User: Which surface does this minibinder cover on its target, a GGDEF domain-containing protein from Myxococcota?

Target: MTPLAERIAVLRDEVLDTVEHGDRDPPGAEVFDTLLRALAVSESMSMPDVDLGLHDAVARRLAWGDREDVILGDADQVFDRLLPALERSLRDVDEQMAVVEAATQVMTSLARIVALAAVGRAGRDRAARLREEMSQRQLRAALDRQRGRLAQLEADQL

Starting binder: SDKLRRFRRLLRRIEEIWDEFREFVRREVRRAVREEDDDDDDDDDEEEELEFLEDVAEEVIDLFEDRYVRLWVKIIDRGLERIDEEEEEEEDD

Structure prediction before any mutation:
Amino acid sequence: MTPLAERIAVLRDEVLDTVEHGDRDPPGAEVFDTLLRALAVSESMSMPDVDLGLHDAVARRLAWGDREDVILGDADQVFDRLLPALERSLRDVDEQMAVVEAATQVMTSLARIVALAAVGRAGRDRAARLREEMSQRQLRAALDRQRGRLAQLEADQL
Amino acid sequence: SDKLRRFRRLLRRIEEIWDEFREFVRREVRRAVREEDDDDDDDDDEEEELEFLEDVAEEVIDLFEDRYVRLWVKIIDRGLERIDEEEEEEEDD
């Protein structure tokens, strides 16, 4: 972990609501911890399009029933609390800019993950509705064929 | 001066990031539609699915636009204040 990441890590309790949450991480922890990972890498600040750790954390929240807008609001709150803490803790503008650049990349990754999840859910919901409509259309067609058979049998009885 | 130039470059990068995000979402929607309908091709169903998912993508993009603009304005304003404070301290000494 780089010295900058260590200095940001001590802000965790100030930025996150660490009141006990049972088996779950504090809201927004997925974003803060991803920021720490981004700052700990001494290499290029280019992250992959989707950070796997962040993706897995968001997927767990969605599986628990958290909505996409709640996940986004928690991220927003993390940065609202982080910015004043950065002003107190980091005197060097270069360090502040490094954190801003990393935070921008984390928010971009979060946006991609949440957007894909929302689109995927909408697509599955639509496909399920279309399958249900097709099944009911097939049932109606089958009933109409039986009505036609009955009508033909009645007509054949003279 | 150098710090101010870096900050202006970040502002331009934010605009580029926003355009890249929109393109990324639209590209992934098209990929998902294409993968779902390889064998059973009905042109009307494919076009209708694409329009639906593009509408969903635009709603998601609008939601993120509201959040990104507010957050990034706060970050930028604080960075600019810090740079101005450093320049004033240098002049006073």
């Amino acid at each position: 972990m780089t010295p900058l990441a260590e200095r940001i890590a001590v802000l965790r309790d100030e930025v996150l609501d660490t009141v006990e949450h049972g088996d779950r991480d504090p809201p927004g922890a997925e974003v803060f911890d991803t920021l720490l990972r981004a700052l700990a890498v001494s290499e290029s600040m280019s992250m992959p399009d989707v950070d796997l750790g962040l993706h897995d954390a968001v997927a767990r929240r969605l599986a628990w029933g958290d909505r996409e807008d709640v996940i986004l609001g928690d991220a927003d709150q993390v940065f609202d609390r982080l910015l004043p803490a950065l002003e107190r803790s980091l005197r060097d503008v270069d360090e502040q800019m490094a954190v801003v650049e990393a935070a921008t990349q984390v928010m971009t990754s979060l946006a991609r993950i949440v957007a894909l999840a929302a689109v995927g859910r909408a697509g599955r919901d639509r496909a399920a509705r279309l399958r249900e409509e097709m099944s009911q259309r097939q049932l109606r067609a089958a009933l109409d064929r039986q009505r036609g058979r009955l009508a033909q049998l009645e007509a054949d009885q003279l | 001066s150098d710090k101010l130039r870096r900050f202006r470059r970040l502002l331009r990068r934010i605009e580029e990031i926003w355009d890249e995000f929109r393109e990324f979402v639209r590209r992934e929607v098209r990929r998902a539609v294409r993968e779902e309908d390889d064998d059973d091709d009905d042109d009307d169903d494919e076009e209708e699915e694409l329009e639906f998912l593009e509408d969903v993508a635009e709603e998601v993009i609008d939601l993120f636009e509201d959040r990104y603009v507010r957050l990034w304005v706060k970050i930028i304003d604080r960075g600019l204040e810090r740079i101005d404070e450093e320049e004033e301290e240098e002049e006073d000494d």

Reply: Its two helices cover a long helical face. Target residues Phe79, Leu83, Val100, Met107, Ala111, Ala115 and Val119 form a nonpolar stripe, bordered by acidic Asp76, Asp80 and Glu87 and ending at basic Arg126 and Arg129. Every structure and binding outcome here is computed, not measured.

User: Is the V60L/L63M mutant predicted to bind more strongly?

Reply: No, it appears comparable. On helix 2, Leu60 keeps valine's contact with target Ala115 and adds Ala118, while Met63 only grazes target Leu72, which leucine packs against. The starting design remains the incumbent.

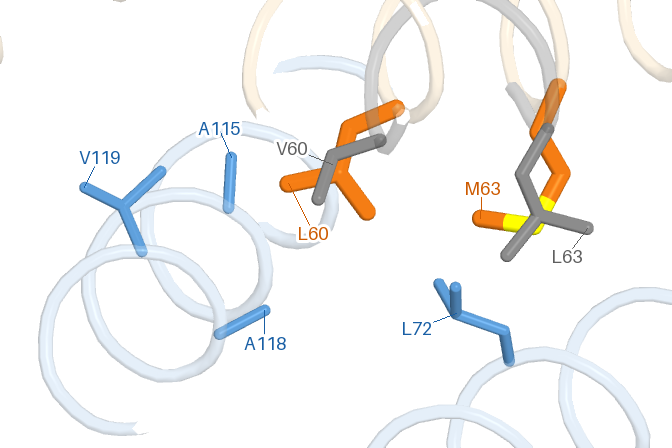
V60L/L63M near target Leu72, Ala115 and Ala118, with old side chains gray, new ones orange and target residues blue. Each close-up shows one of several predicted models, with close polar atoms joined by dashes; a bond that most other predictions lack is treated as absent in the text.

User: How does K3P/E48N/V60A/L71V fare against the incumbent?

Reply: It is predicted to fare worse, with no reliable pose. Proline can disturb helix 1, Asn48 cannot keep a salt bridge to target Arg126, and smaller side chains at 60 and 71 offer less to target Ala115, Phe79 and Met107. Any of these could matter.

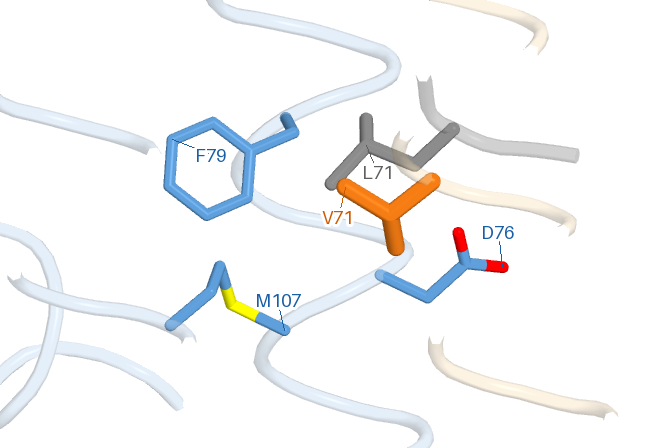
L71V beside target Asp76, Phe79 and Met107.

User: Weaker or stronger with E48A/A57S/R67K/Y68H?

Reply: Neither, in the predictions, so the incumbent stays. Along helix 2, Ala48 and Lys67 give up salt bridges to target Arg126 and Asp76, and Ser57 makes no steady contact. His68 leaves target Thr108 and Ala111 but gains Leu72 and a hydrogen bond to Asp76, perhaps compensating.

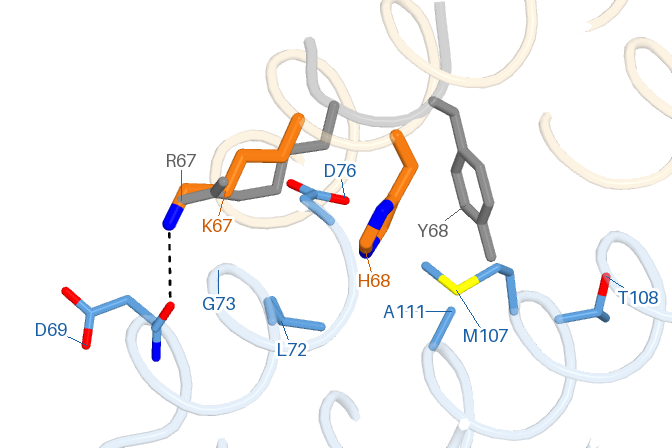
Y68H/R67K with target Leu72, Asp76, Met107 and Ala111.

User: Would F24S/V56I/A57F be expected to outcompete the incumbent?

Reply: No, it would plausibly lose, and its placement is uncertain. Serine removes the helix 1 ring that lies against target Arg112 and Leu116. The larger residues at 56 and 57 might also crowd target Val119.

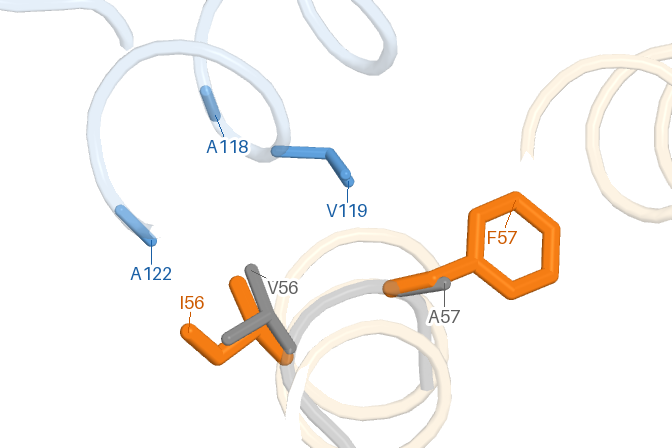
V56I/A57F facing target Ala118, Val119 and Ala122.

User: Is R6E/F52Y bad news for binding?

Reply: Yes, predicted binding suffers, and no dependable complex emerges. Glu6 puts a like charge where helix 1 forms a salt bridge with target Asp94. Tyr52 adds a hydroxyl to the ring packed against target Ala122 and Arg126, with an effect that cannot be separated.

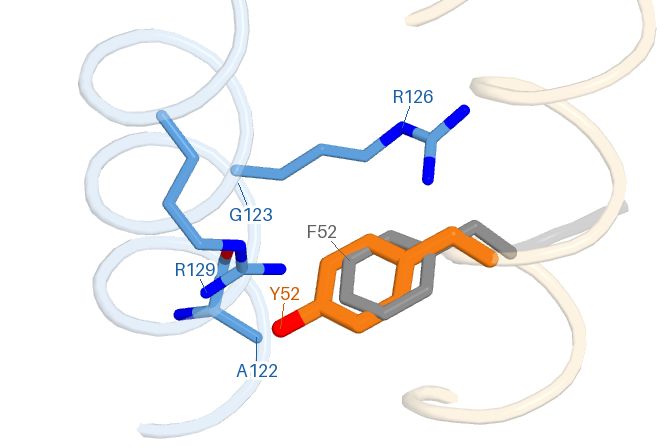
F52Y, overlaid on the earlier pose, near target Ala122, Arg126 and Arg129.

User: Which is modelled to bind more tightly, V25G/F52L/R78K or the incumbent?

Reply: The incumbent, as the mutant finds no convincing pose. Glycine may loosen helix 1, and Leu52 offers less surface to target Ala122 and Arg126. Lys78 keeps its charge but may not reproduce arginine's packing on target Leu83 and salt bridge to Glu87.

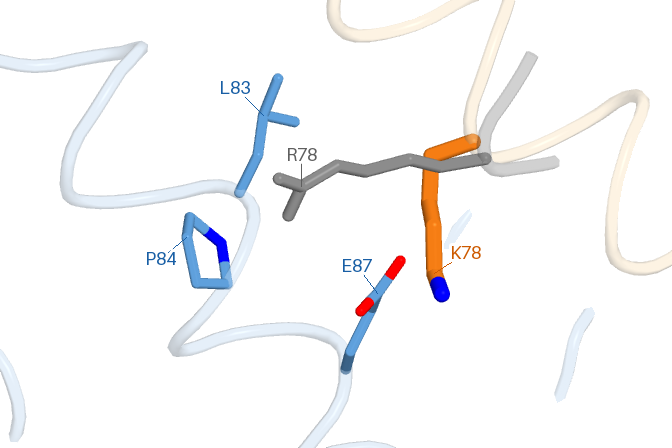
R78K, overlaid on the earlier pose, beside target Leu83 and Glu87.

User: Is F24Y/E49S/K74M/I75V predicted to bind more strongly?

Reply: No, it appears weaker, with its docking unresolved. Ser49 and Met74 remove the charges paired with target Arg126 and Asp80. Val75 shortens a side chain resting on target Leu83 and Val100, and Tyr24 adds a hydroxyl near Arg112. No single cause stands out.

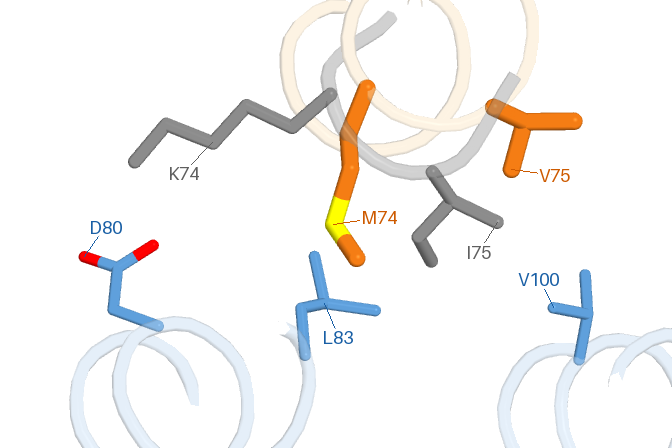
K74M/I75V, overlaid on the earlier pose, with target Asp80, Leu83 and Val100.

User: How does A32R/F52E fare?

Reply: It fares better in the predictions and becomes the incumbent. On helix 2, Glu52 gives up phenylalanine's contact with target Ala122, still lies against Arg126 and forms a salt bridge with Arg129. An acid plausibly suits this basic end, though Arg32 on helix 1, now brushing target Val119 and Gly120, may contribute.

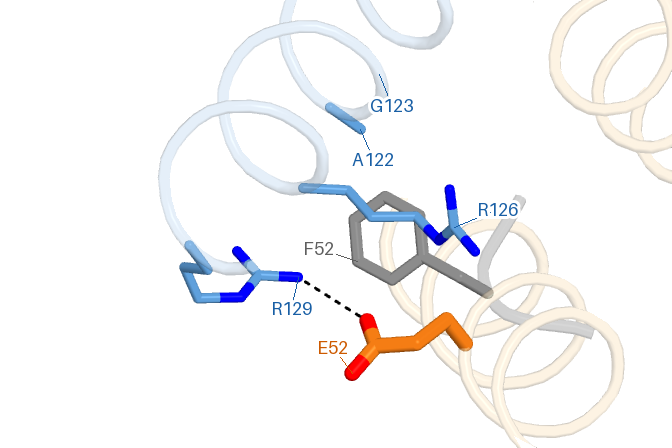
F52E near target Ala122, Arg126 and Arg129.

User: Weaker or stronger with I17V/E36D/E52A?

Reply: Weaker, by prediction, and without a trustworthy pose. Ala52 cannot pair with target Arg129, and Val17 trims the helix 1 side chain touching target Thr108. Position 36 has no steady contact to lose. This fits a useful acid at 52 without proving it.

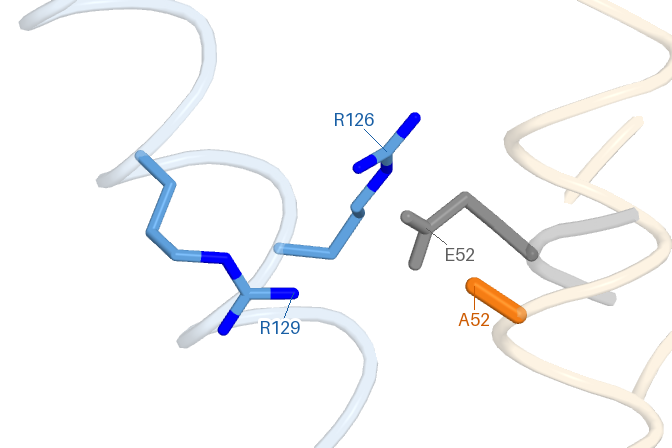
E52A beside target Arg126 and Arg129.

User: Would E59L/Y68I be expected to outcompete the incumbent?

Reply: No, it would plausibly lose, with no clear binding arrangement. Binder Glu59 makes no lasting contact, whereas Tyr68 rests on target Met107 and Ala111. Histidine is tolerated at 68 in an earlier mutant, so branched isoleucine may fit less well than a flat ring.

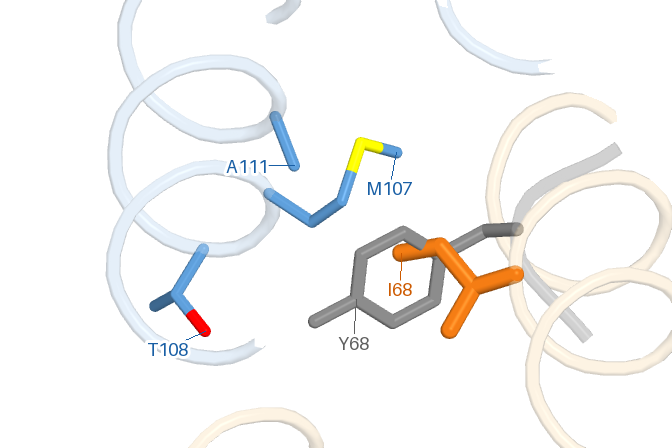
Y68I, overlaid on the earlier pose, near target Met107, Thr108 and Ala111.

User: Is R70K/L71F/K74F bad news for binding?

Reply: No, predicted binding rises greatly, making this the incumbent. The pose shifts. On helix 2, Phe71 keeps leucine's contact with target Phe79 and reaches Val100, Ala103 and Thr104, while Phe74 lies on Leu83, Glu87 and Val100. Lys70, replacing an unengaged arginine, takes over Lys74's salt bridges to target Asp76 and Asp80. Together they seem to fill a nonpolar patch while still satisfying its acidic rim.

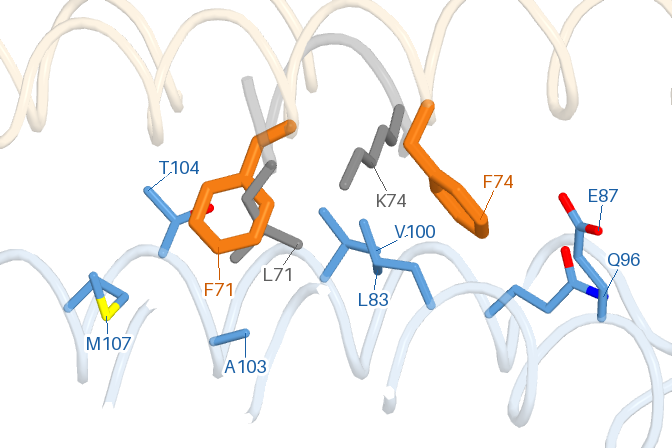
L71F/K74F, with the old binder overlaid on the new pose, near target Leu83, Glu87, Val100 and Thr104.

User: Which is modelled to bind more tightly, I17M/L53V/V60F or the incumbent?

Reply: The incumbent. Phe60 extends beyond target Ala115 to Glu68, Val114 and Ala118, but Val53 loses target Ala122 and Met17 trades Thr108 for Gln105. Binder Phe21 and Arg32 also lose packing, so the losses may outweigh the ring's added reach.

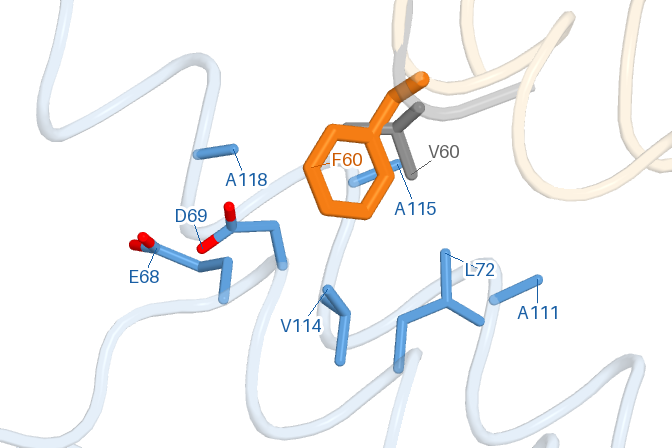
V60F with target Glu68, Val114, Ala115 and Ala118.

User: Is I17L/V29I/F71E predicted to bind more strongly?

Reply: No, it appears far weaker, and the pose moves. Glu71 abandons the ring's nonpolar contacts and sits near the like charge of target Asp80, probably the main cost. On helix 1, Leu17 only skims target Thr104 and Thr108, while Ile29 keeps Val119.

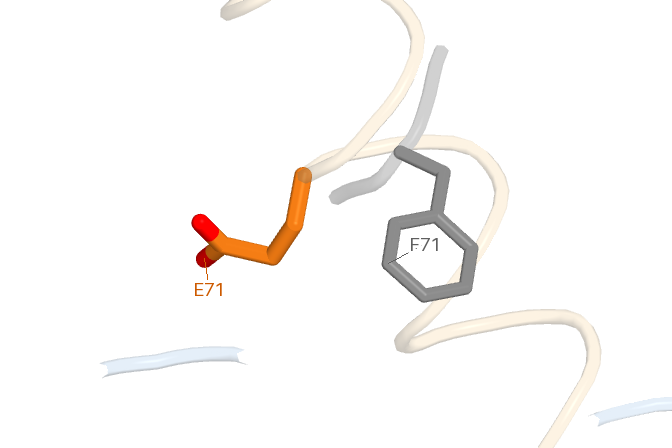
F71E, with the old binder overlaid on the new pose and no target residue close enough to draw.

User: How does I17K/V60F/R67T fare?

Reply: It is predicted to fare better and becomes the incumbent. Phe60 spreads from target Ala115 to Glu68, Asp69, Leu72, Val114 and Ala118. Thr67 gives up arginine's salt bridges but hydrogen-bonds to target Asp76. Lys17 keeps target Thr104, and binder Arg13 gains a salt bridge to target Glu101. Since V60F also appears in a weaker mutant, the accompanying mutations evidently matter.

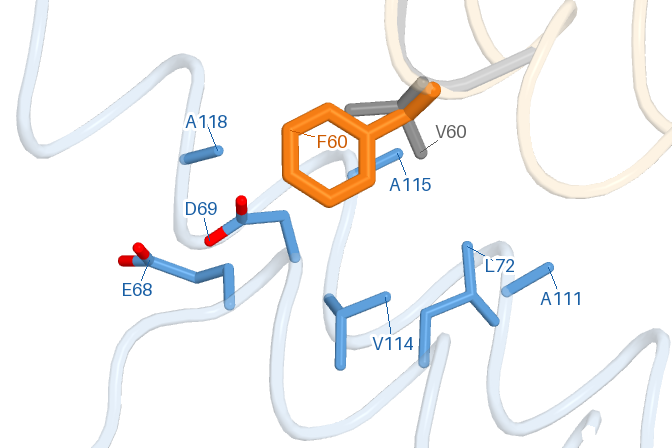
V60F among target Glu68, Asp69, Leu72, Val114 and Ala118.

User: Weaker or stronger with F7L/F24Y/E49K/D66R?

Reply: Stronger, in the predictions, so it takes over as incumbent. The contacts explain little. Leu7 loses target Val93, Tyr24 keeps Arg112 but loses Leu116, Lys49 still lies against Arg126, and Arg66 makes no steady contact. Helix 1 may settle better, as binder Phe21 regains target Thr108 and Arg32 hydrogen-bonds to the backbone of target Leu116.

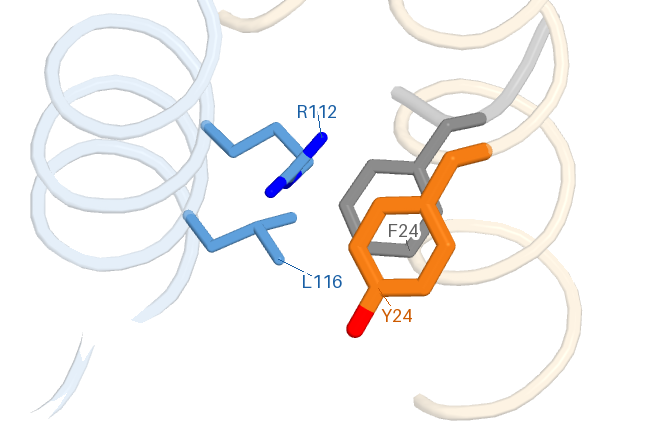
F24Y beside target Arg112 and Leu116.

User: Would F21W/F71Y/I75W be expected to outcompete the incumbent?

Reply: No, it would plausibly lose. Trp21 keeps phenylalanine's partners, and Trp75 leaves target Met97 for a patch including Leu83, Leu86 and Leu90. Tyr71 hydrogen-bonds to target Asp76 and Asp80 but loses Val100, Ala103 and Thr104, suggesting that the hydroxyl keeps the ring from its nonpolar seat.

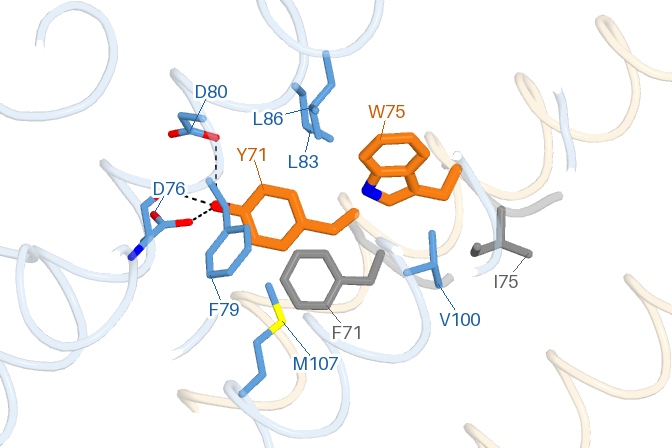
F71Y/I75W near target Asp76, Asp80, Leu83 and Val100.

User: Is F21Y/F71Y/F74L bad news for binding?

Reply: Yes, predicted binding suffers badly. Tyr21 preserves its contacts, but Tyr71 retains only target Phe79, and Leu74 only Leu83. Both release target Val100, so poorer filling of this patch is the likely cause.

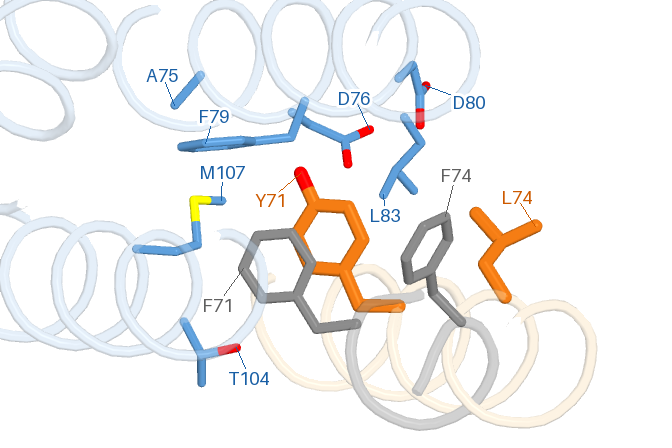
F71Y/F74L with target Phe79, Leu83, Thr104 and Met107.

User: Which is modelled to bind more tightly, D45E/F64V/R78Q or the incumbent?

Reply: Neither; they look equivalent, and the incumbent stays. Glu45 preserves the salt bridge to target Arg126. Val64 keeps target Met107 and Ala111 while exchanging Thr108 for Leu72. Gln78 loses target Glu87 and Val93 but still touches Gln96. These helix 2 positions seem to allow some variation.

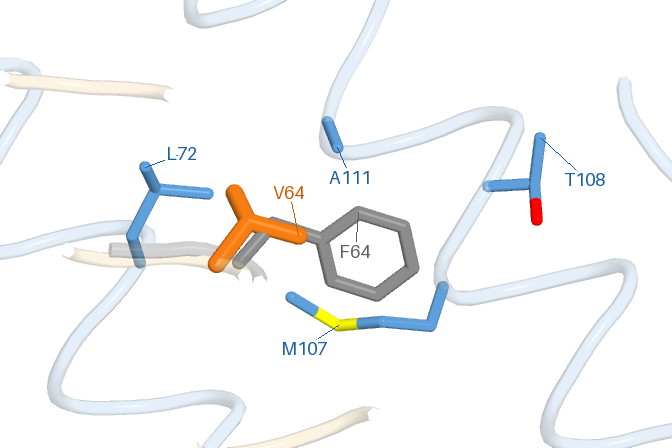
F64V near target Leu72, Met107, Thr108 and Ala111.

User: Which design comes out best overall, and what does this target want?

Reply: The best carries A32R/F52E, R70K/L71F/K74F, I17K/V60F/R67T and F7L/F24Y/E49K/D66R. It is predicted to bind far better than the start, with a confidently modelled interface.

Final binder: SDKLRRLRRLLRRIEEKWDEFREYVRREVRRRVREEDDDDDDDDDEEEKLEELEDVAEEFIDLFERTYVKFWVFIIDRGLERIDEEEEEEEDD

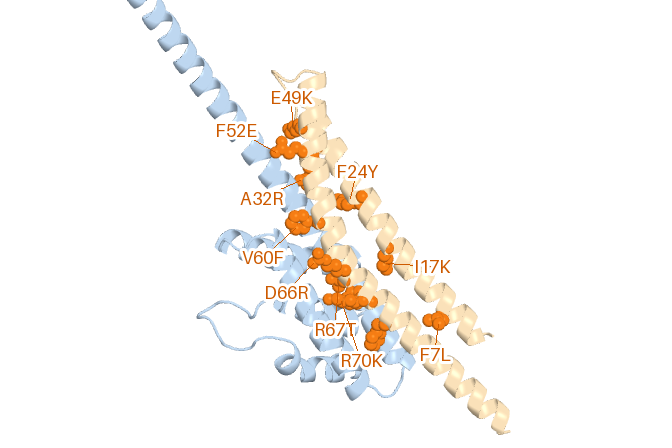
The final complex, with the target pale blue, the binder pale orange and side chains that differ from the start as orange spheres.

The predictions favor phenylalanines at binder positions 71 and 74, covering the target patch around Phe79, Leu83 and Val100. Nonpolar side chains continue along the stripe: Phe21 on target Thr108 and Ala111, Phe60 on Val114, Ala115 and Ala118, and Leu53 and Val56 around Val119. Position 64 appears to accept phenylalanine or valine.

At the borders, they favor complementary polar groups: Lys70 and Thr67 by target Asp76, Arg13 by Glu101, and acids at 45 and 52 by Arg126 and Arg129. They disfavor mutants with a charge or hydroxyl at 71, smaller side chains at 53 or 74, or no acid at 52. Because every mutant combines mutations, these preferences for individual positions remain inferences.